Q: The target is an NADP-dependent oxidoreductase domain-containing protein from Eubacteriales, possibly just one domain of it.

Target sequence: MTYLGENIPKLGFGLMRLPQNNGEIDIEQVKEMVDRFMAAGFTYFDTAFGYNEGKSEIAARQALVERYPRESYQLATKLPAWEANSAAEARAMFQTSLERTGAGYFDFYLLQL

Starting antibody Fv, numbered sequentially along each chain: VH: QVQLVQSGAEVKKPGSSVKVSCKASGGSIRHHPVSWVRQAPGQGLEWMGWILPIFESTNYAQKFQGRVIITADESSNTAYMELNSLKSEDTAVYYCAKHESILLAPGMFKINRYIDIWGQGTMVTVSS VL: DIVLTQTPLSLPVSLGDQASISCRSSQSFLHSNGNKNLHWYLQKPGQSPKLLIYKVSNRASGVPDRFSGSGSGTDFTLKISRVEAEDLGVYFCSQLDRYGHFTFGAGTKLELK

Co-folded model of the target and the binder:
Amino acid sequence: MTYLGENIPKLGFGLMRLPQNNGEIDIEQVKEMVDRFMAAGFTYFDTAFGYNEGKSEIAARQALVERYPRESYQLATKLPAWEANSAAEARAMFQTSLERTGAGYFDFYLLQL
Amino acid sequence: QVQLVQSGAEVKKPGSSVKVSCKASGGSIRHHPVSWVRQAPGQGLEWMGWILPIFESTNYAQKFQGRVIITADESSNTAYMELNSLKSEDTAVYYCAKHESILLAPGMFKINRYIDIWGQGTMVTVSS
Amino acid sequence: DIVLTQTPLSLPVSLGDQASISCRSSQSFLHSNGNKNLHWYLQKPGQSPKLLIYKVSNRASGVPDRFSGSGSGTDFTLKISRVEAEDLGVYFCSQLDRYGHFTFGAGTKLELK
Repeated sequence: MTYLGENIPKLGFGLMRLPQNNGEIDIEQVKEMVDRFMAAGFTYFDTAFGYNEGKSEIAARQALVERYPRESYQLATKLPAWEANSAAEARAMFQTSLERTGAGYFDFYLLQL
Repeated sequence: QVQLVQSGAEVKKPGSSVKVSCKASGGSIRHHPVSWVRQAPGQGLEWMGWILPIFESTNYAQKFQGRVIITADESSNTAYMELNSLKSEDTAVYYCAKHESILLAPGMFKINRYIDIWGQGTMVTVSS
Repeated sequence: DIVLTQTPLSLPVSLGDQASISCRSSQSFLHSNGNKNLHWYLQKPGQSPKLLIYKVSNRASGVPDRFSGSGSGTDFTLKISRVEAEDLGVYFCSQLDRYGHFTFGAGTKLELK
């Protein structure tokens, strides 16, 4: 049996709620959390275009994408208010998420209603 | 099941462009990446780039960046590859190839990064 | 980009022989969920390539069980337990790099002695 169509453990790292210091994401603490998660053998990371006004995807770049081999983890993004956006707006959001994360590709995407 | 049918062979002069089409039947390409891969005579496979049609999101191999344009038209269920500034070294068979994409839950898609269906190939010959 | 090195480049066989083809990736992984995005394609004479093995060891639909894939880290192997005439052709391994680009090995030609 697989998790999300992958042979991986059934636990994910959500980037919606990240530790902050003086109102800014505490990137050093996020790095420590990512390291503990990976050391425990988990690999699935879940972020979204809109989390923390885009700062969550940037934190994923800094704490995960720049620090771990791309094939050692799976990354998902979510595109908010899909039904309210034009095709051009949806394309722009997806491209923005790729640029913010530096991921090169996403393993999963979710079209949020 | 899904089939990819490509446009016919072309003979081109150096410095010109070619645009190869790839029409899918038996399923929509909307959520499925479509790659373009070429093979020079007697040589191996060379990936050129891909498109994810729903977002018109492209990714090009460094070697082809600036010369290749990959597009998709969802209404005709067709992907296209345009290669500009042709040289004799561009003589090859050009394949389109579809990746598998899986709907895991409402609105959630997993993109598999292996190719499951290949087109028949299009021979492009570049000569004076 | 990843470099995939296939050996041998040519593999002469008699029908009924066992065959083994190697693919080595230039990219090294340090985590337990190492590189699992290695795939094998077969191109028979005069035909398009076709998917043979995906994610190291999974046979594509319709692929006989005489084909098996294995490996981990940087070293991967395709085995054919008993070569049949329909197995002749060029075998390519492929892998996805960190930027979402495919790389193919140079190919191994399985041919009659």

A: All structures and binding outcomes here are computed predictions, not laboratory measurements.

Q: If the starting design, our first reference, acquires heavy L104Y + light N35S, which way does binding move?

A: Sharply downward, by prediction. Heavy Leu104 in CDR-H3 rests against target Leu4 and Phe108, while light Asn35 in CDR-L1 meets target Glu71. The variant has no reliable docked structure. Tyrosine may be too bulky for that hydrophobic patch, or serine too short to reach the glutamate.

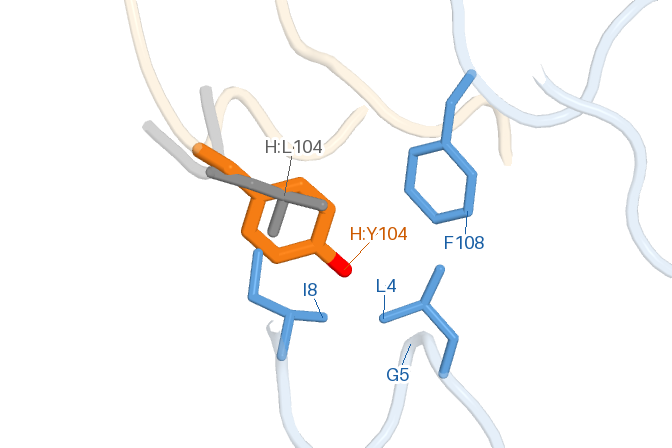
Heavy L104Y near target Leu4 and Phe108, with the old side chain gray, the new one orange and target residues blue. Throughout, dashed lines are the polar contacts of just the one model drawn; the text follows the consensus of the predictions, so the two can differ.

Q: How does heavy N59Y + K110T + I111V with light D97E look?

A: Very poor: predicted binding deteriorates greatly. Heavy Lys110 forms a salt bridge with target Glu6, and heavy Ile111 lies against target Tyr109 while pairing backbones with Asp107. The other two positions only graze the target. No dependable binding mode emerges. Threonine removes the charge and valine trims the hydrophobic contact, but neither is tested alone.

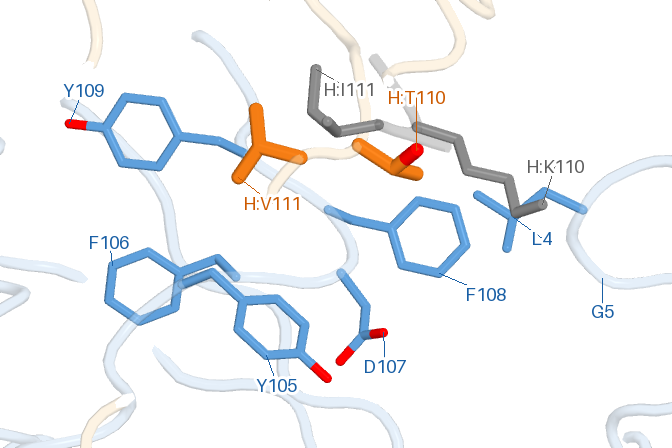
Heavy K110T + I111V, with target Phe106, Asp107, Phe108 and Tyr109.

Q: Does the heavy H99Q variant bind more tightly than the reference?

A: Yes, it is predicted to, and it becomes the reference. Neither histidine nor glutamine at this base of CDR-H3 touches the target steadily. Elsewhere, heavy Leu52 gains contact with target Phe94, and heavy Arg113 trades a hydrogen bond to the target's Phe106 backbone for one to Glu71's. Other contacts fade, including heavy Phe55's with target Trp82. The loop may settle differently, though the contacts don't clearly explain the gain.

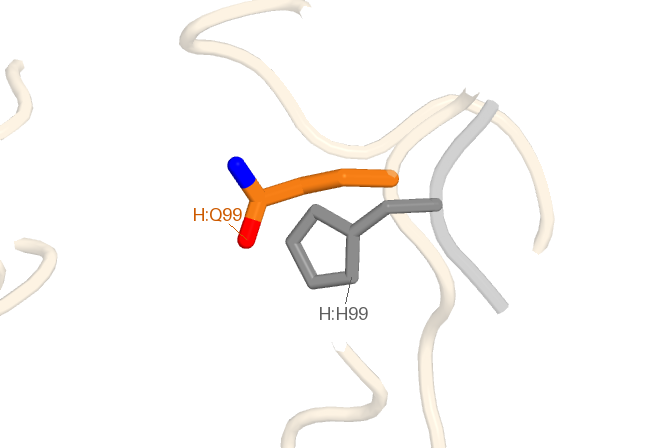
Heavy H99Q, with no target residue close enough to draw.

Q: Is binding better after heavy M108F with light F29Y + N33S + N37Y?

A: Better, the prediction says, and all four carry forward. Heavy Met108 touches target Phe108, whereas phenylalanine also reaches Tyr109 and Leu110, a surface suited to a broad hydrophobic ring. In CDR-L1, Tyr37 exchanges asparagine's contact with target Glu71 for hydrogen bonds to Glu6 and Gln74, and Tyr29 picks up Glu71. Light Ser33 loses asparagine's hold on target Met38, Thr43 and Ser72. The credit belongs to the combination.

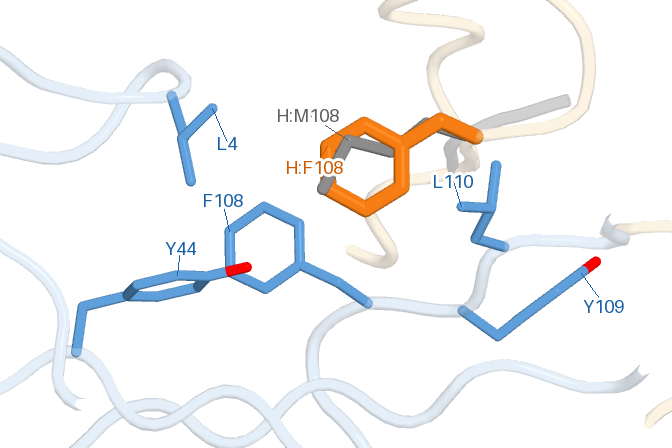
Heavy M108F beside target Phe108, Tyr109 and Leu110.

Q: Suppose the reference takes heavy F108V. Where does binding go?

A: Steeply downward, most likely. Valine keeps the contact with target Leu110 but loses Phe108 and Tyr109. As this substitution comes alone, it suggests that hydrophobicity is not enough here: the side chain also needs reach.

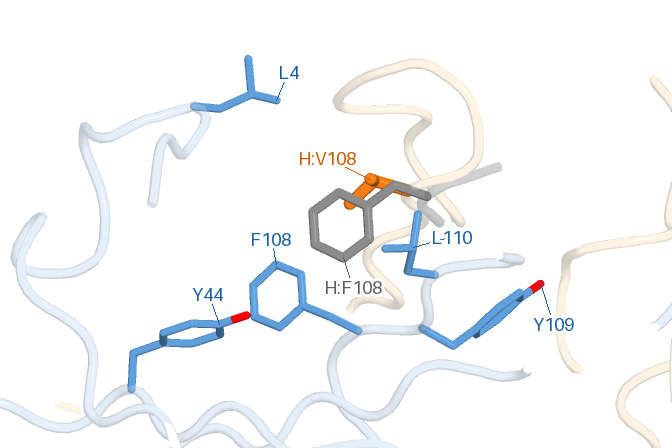
Heavy F108V with target Phe108, Tyr109 and Leu110.

Q: What is the outlook for heavy H31F + F55D + L104V with light R98Q?

A: Bleak, with much weaker binding predicted. Heavy Phe55 in CDR-H2 nestles among target Leu79, Phe94, Tyr109 and Leu111, where a charged aspartate would be costly to bury. Heavy His31 also gives up its ability to hydrogen-bond to target Tyr109, and the side chains facing target Leu4 (heavy 104) and Arg70 (light 98) shorten. The variant cannot be placed with confidence, and the blame cannot be divided.

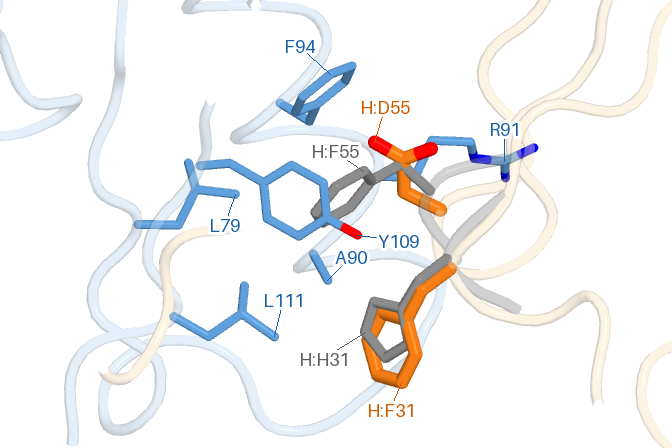
Heavy F55D + H31F laid onto the reference pose, near target Leu79, Phe94, Tyr109 and Leu111.

Q: Does heavy F109L give a tighter binder?

A: No, a far weaker one is expected. Heavy Phe109 forms a backbone hydrogen bond with target Tyr109 and lies against that residue too. Leucine could in principle keep the backbone bond, yet no trustworthy complex results. The flat aromatic ring probably helps seat this stretch of CDR-H3 along the target strand.

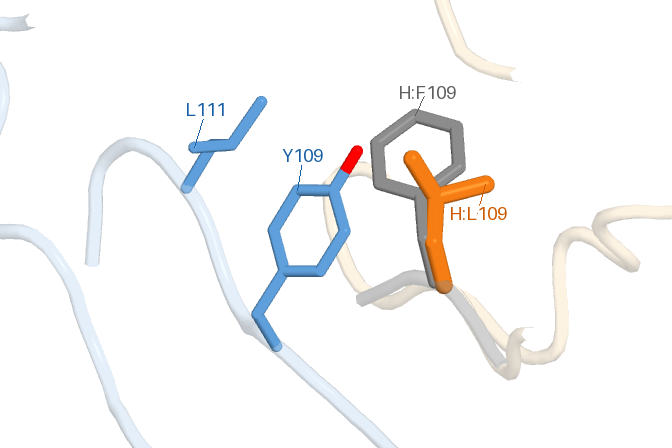
Heavy F109L next to target Tyr109 and Leu111.

Q: Is binding better after heavy E56D + light G100I, or not?

A: It is predicted to be much worse. Heavy Glu56 makes a salt bridge with target Arg91, and light Gly100 in CDR-L3 skims target Gly104 and Tyr105. The variant's placement is uncertain. Aspartate keeps the charge but may fall short of the arginine, while isoleucine may crowd a space that suits glycine.

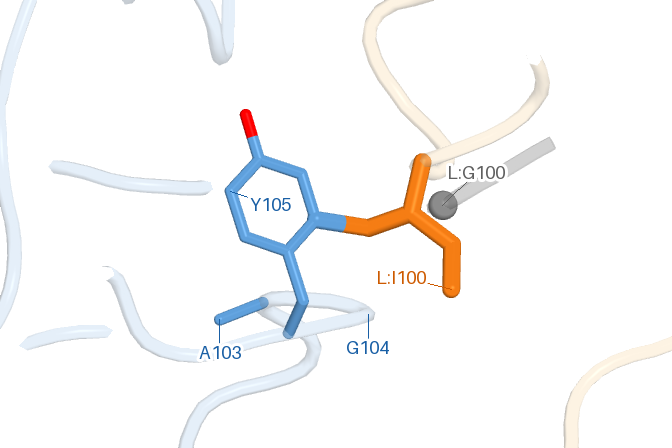
Light G100I near target Ala103, Gly104 and Tyr105.

Q: Which direction does heavy H31V send binding?

A: Far downward, in the model. Heavy His31 in CDR-H1 hydrogen-bonds to target Tyr109, whereas valine makes no lasting contact. New contacts, from heavy Arg113 to target Tyr105 and light Tyr37 to target Glu71, do not compensate. The tyrosine appears to need a polar partner here.

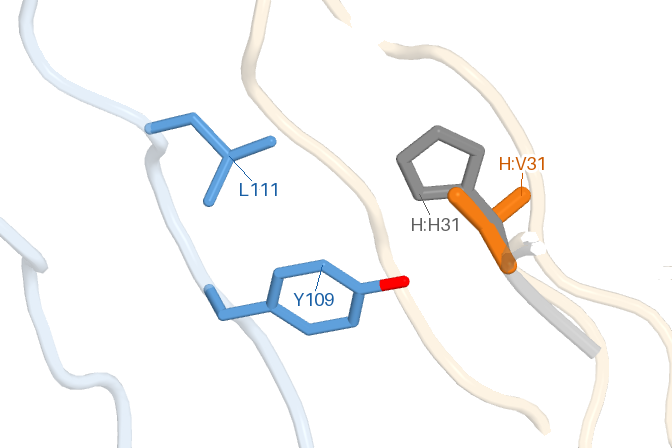
Heavy H31V with target Tyr109 and Leu111.

Q: How does heavy K110Y look for binding?

A: Poor; computed binding falls a long way. Heavy Lys110 runs past target Gly5 and Phe108 and pairs its charge with Glu6. With tyrosine, the antibody finds no convincing position. A slender, positive side chain seems to suit this spot, which also fits the earlier loss in the threonine-containing variant.

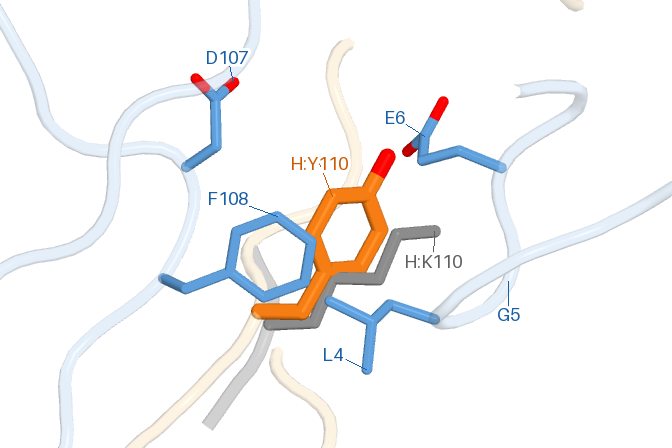
Heavy K110Y laid onto the reference pose, near target Gly5, Glu6 and Phe108.

Q: Does the light S28I + Y37V variant bind more tightly?

A: No, about as tightly by prediction, so the reference stays. Light position 28 is out of steady contact either way. Light Val37 loses tyrosine's hydrogen bonds to target Glu6 and Gln74 but touches Glu71, while heavy Arg113 gains hydrogen bonds to target Tyr105 and the Glu71 backbone. The tyrosine's bonds therefore look dispensable, or at least replaceable.

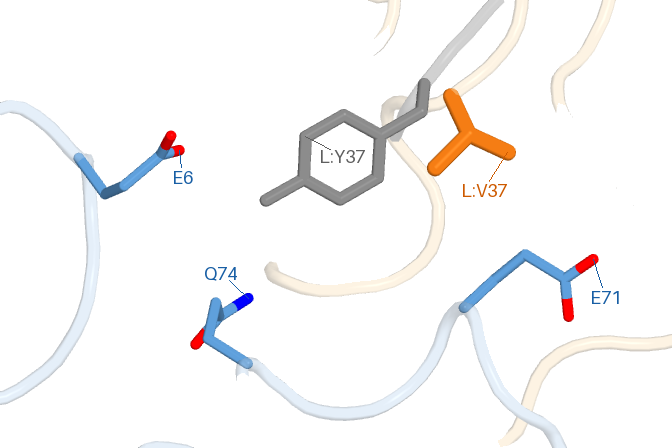
Light Y37V among target Glu6, Glu71 and Gln74.

Q: Does binding improve with light Y29F + S33N?

A: Yes, modelled binding improves, and this is the new reference. Both substitutions restore starting residues. Light Phe29 touches target Glu71 just as tyrosine does, light Asn33 reaches target Thr43 where serine only brushes Gly41, and heavy Arg113 gains a hydrogen bond to target Tyr105. Asparagine's extra length may help, though the pair is not separated. A favorable combination, like the earlier fourfold change, can evidently include substitutions worth undoing.

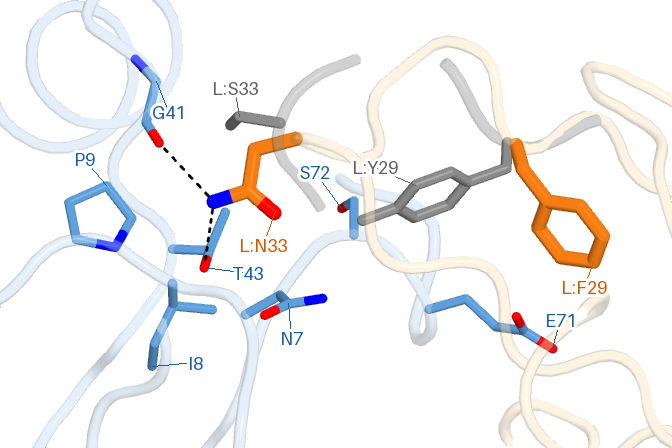
Light S33N + Y29F, with target Gly41, Thr43 and Glu71.

Q: If the reference acquires heavy S57R + I111F, how does binding move?

A: Strongly downward, most likely. Heavy Ser57 sits against target Phe94, and heavy Ile111 meets target Tyr109 and the Asp107 backbone. No well-defined complex is found. Both replacements are larger, so crowding is plausible, and arginine also brings positive charge toward the target helix bearing Arg91.

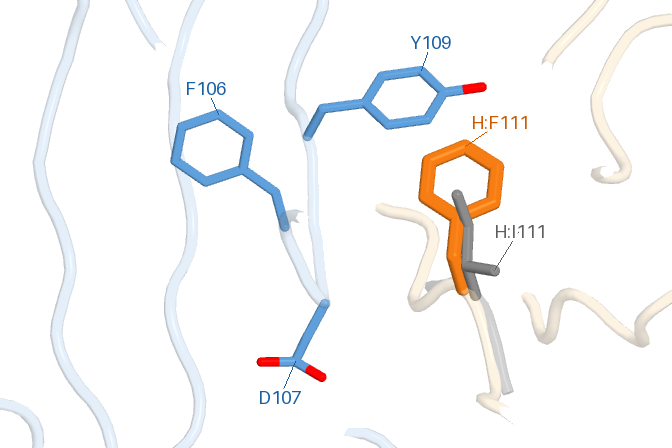
Heavy I111F laid onto the reference pose, beside target Phe106, Asp107 and Tyr109.

Q: What are the prospects for heavy F55Y + light D97L?

A: Poor, with a large predicted loss. Heavy Phe55 is surrounded by target Leu79, Trp82, Phe94, Tyr109 and Leu111, while light Asp97 scarcely reaches target Tyr105. The variant does not dock reliably. Even an added hydroxyl may be unwelcome in that hydrophobic cluster, although losing the aspartate could instead disturb CDR-L3.

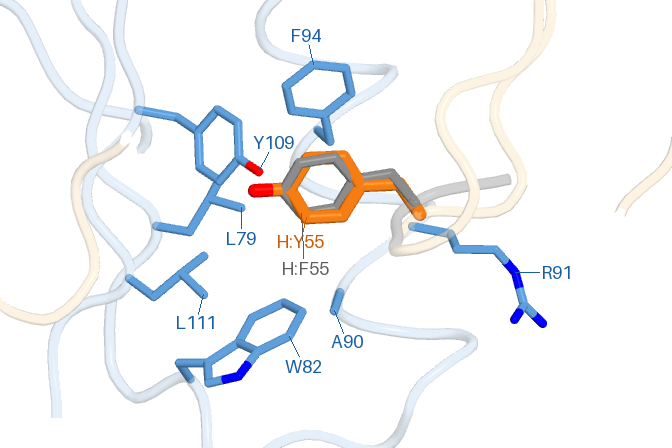
Heavy F55Y laid onto the reference pose, among target Leu79, Trp82, Phe94, Tyr109 and Leu111.

Q: Does heavy R30S + Q99E + F108M with light Y37N tighten binding?

A: No, it is predicted to loosen it greatly. Heavy Met108 retains only target Phe108, light Asn37 loses the hydrogen bonds to target Glu6 and Gln74, and heavy Ser30 drops a faint contact with target Trp82. Heavy Glu99 stays off the target, yet heavy Arg113 loses its bonds to target Tyr73 and Tyr105. The result fits a preference for phenylalanine at heavy 108 without isolating it.

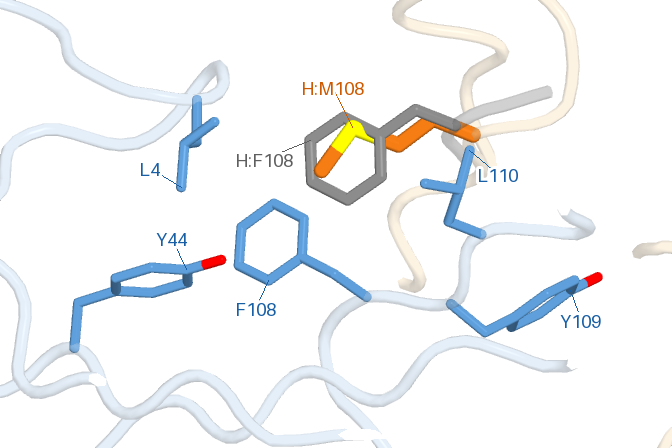
Heavy F108M near target Phe108, Tyr109 and Leu110.

Q: Is binding better or not after heavy R113E + light F29Y?

A: Not better; the prediction is far worse. Heavy Arg113, despite lying near target Arg70's like charge, forms a salt bridge with Asp107 and hydrogen-bonds to Tyr105 and the Arg70 and Tyr73 backbones. Light Phe29 touches target Glu71. The variant has no credible bound arrangement. Since an earlier reference accommodates light Tyr29, the likelier cause is glutamate facing target Asp107.

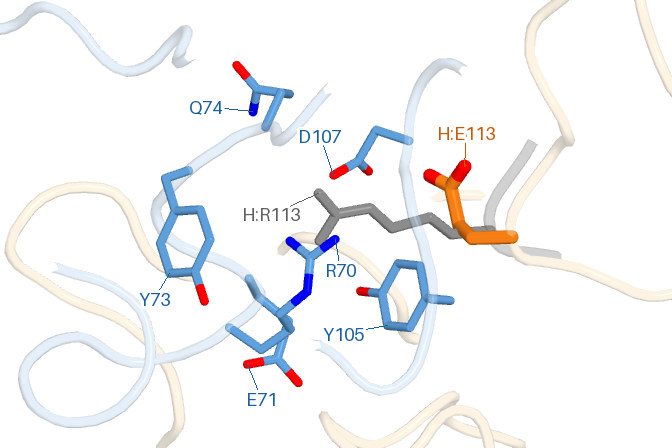
Heavy R113E with target Arg70, Tyr73, Tyr105 and Asp107.

Q: Where does light N35A + Y37F + Q95Y + R98L take binding?

A: Well downward, by computation. Light Tyr37 hydrogen-bonds to target Glu6 and Gln74, and light Gln95 to target Glu71. Light Arg98 lies against target Arg70, while light Asn35 makes only glancing contacts. The variant's docking is unresolved. Making this face more hydrophobic probably suits the charged surface opposite it badly, though no single substitution can be blamed.

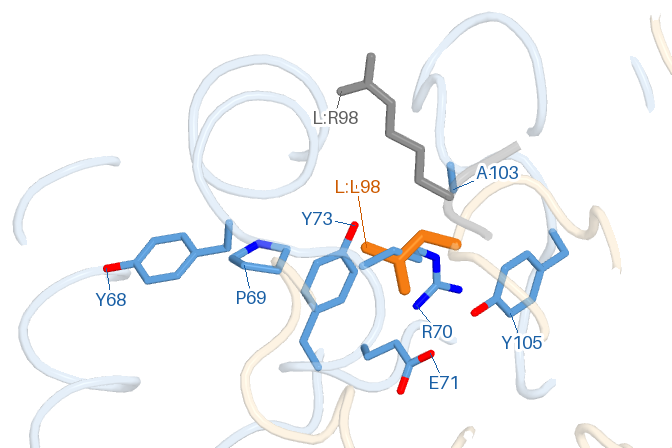
Light R98L laid onto the reference pose, near target Pro69, Arg70 and Glu71.

Q: Which design comes out best overall?

A: The reference reached at step 12, which differs from the start by heavy H99Q + M108F and light N37Y. It is predicted to bind far better than the start, with a confidently modelled interface.

Its sequence: VH: QVQLVQSGAEVKKPGSSVKVSCKASGGSIRHHPVSWVRQAPGQGLEWMGWILPIFESTNYAQKFQGRVIITADESSNTAYMELNSLKSEDTAVYYCAKQESILLAPGFFKINRYIDIWGQGTMVTVSS VL: DIVLTQTPLSLPVSLGDQASISCRSSQSFLHSNGNKYLHWYLQKPGQSPKLLIYKVSNRASGVPDRFSGSGSGTDFTLKISRVEAEDLGVYFCSQLDRYGHFTFGAGTKLELK

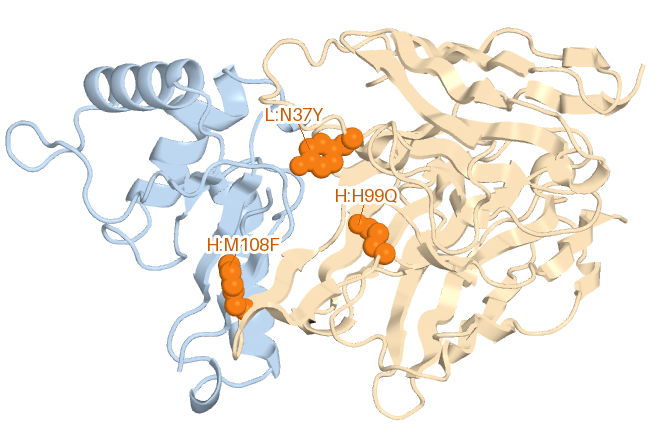
The whole final complex, with the target pale blue, the binder pale orange and side chains that differ from the start as orange spheres.

Q: What does this target want from a binder?

A: The predictions favor a CDR-H3 that pairs its backbone with the target from Asp107 to Leu111. Single substitutions give the clearest guidance: phenylalanine over smaller aliphatic residues at heavy 108 and 109, lysine at heavy 110 for target Glu6, a hydrogen-bonding histidine at heavy 31 for target Tyr109, and glutamine at heavy 99, which seems to act indirectly.

With less certainty, since the evidence comes from combinations, they favor heavy Phe55 in the hydrophobic cluster around target Phe94, heavy Glu56 opposite target Arg91, heavy Arg113 opposite target Asp107, and medium-sized aliphatic residues at heavy 104 and 111. The light chain appears best kept largely polar toward target Glu6 and Arg70 through Gln74, with Asn33 retained and some latitude at position 37.

The changes to avoid are shrinking the aromatic anchors, removing or reversing paired charges, putting polar groups into the hydrophobic cluster, and adding bulk where the fit is already close.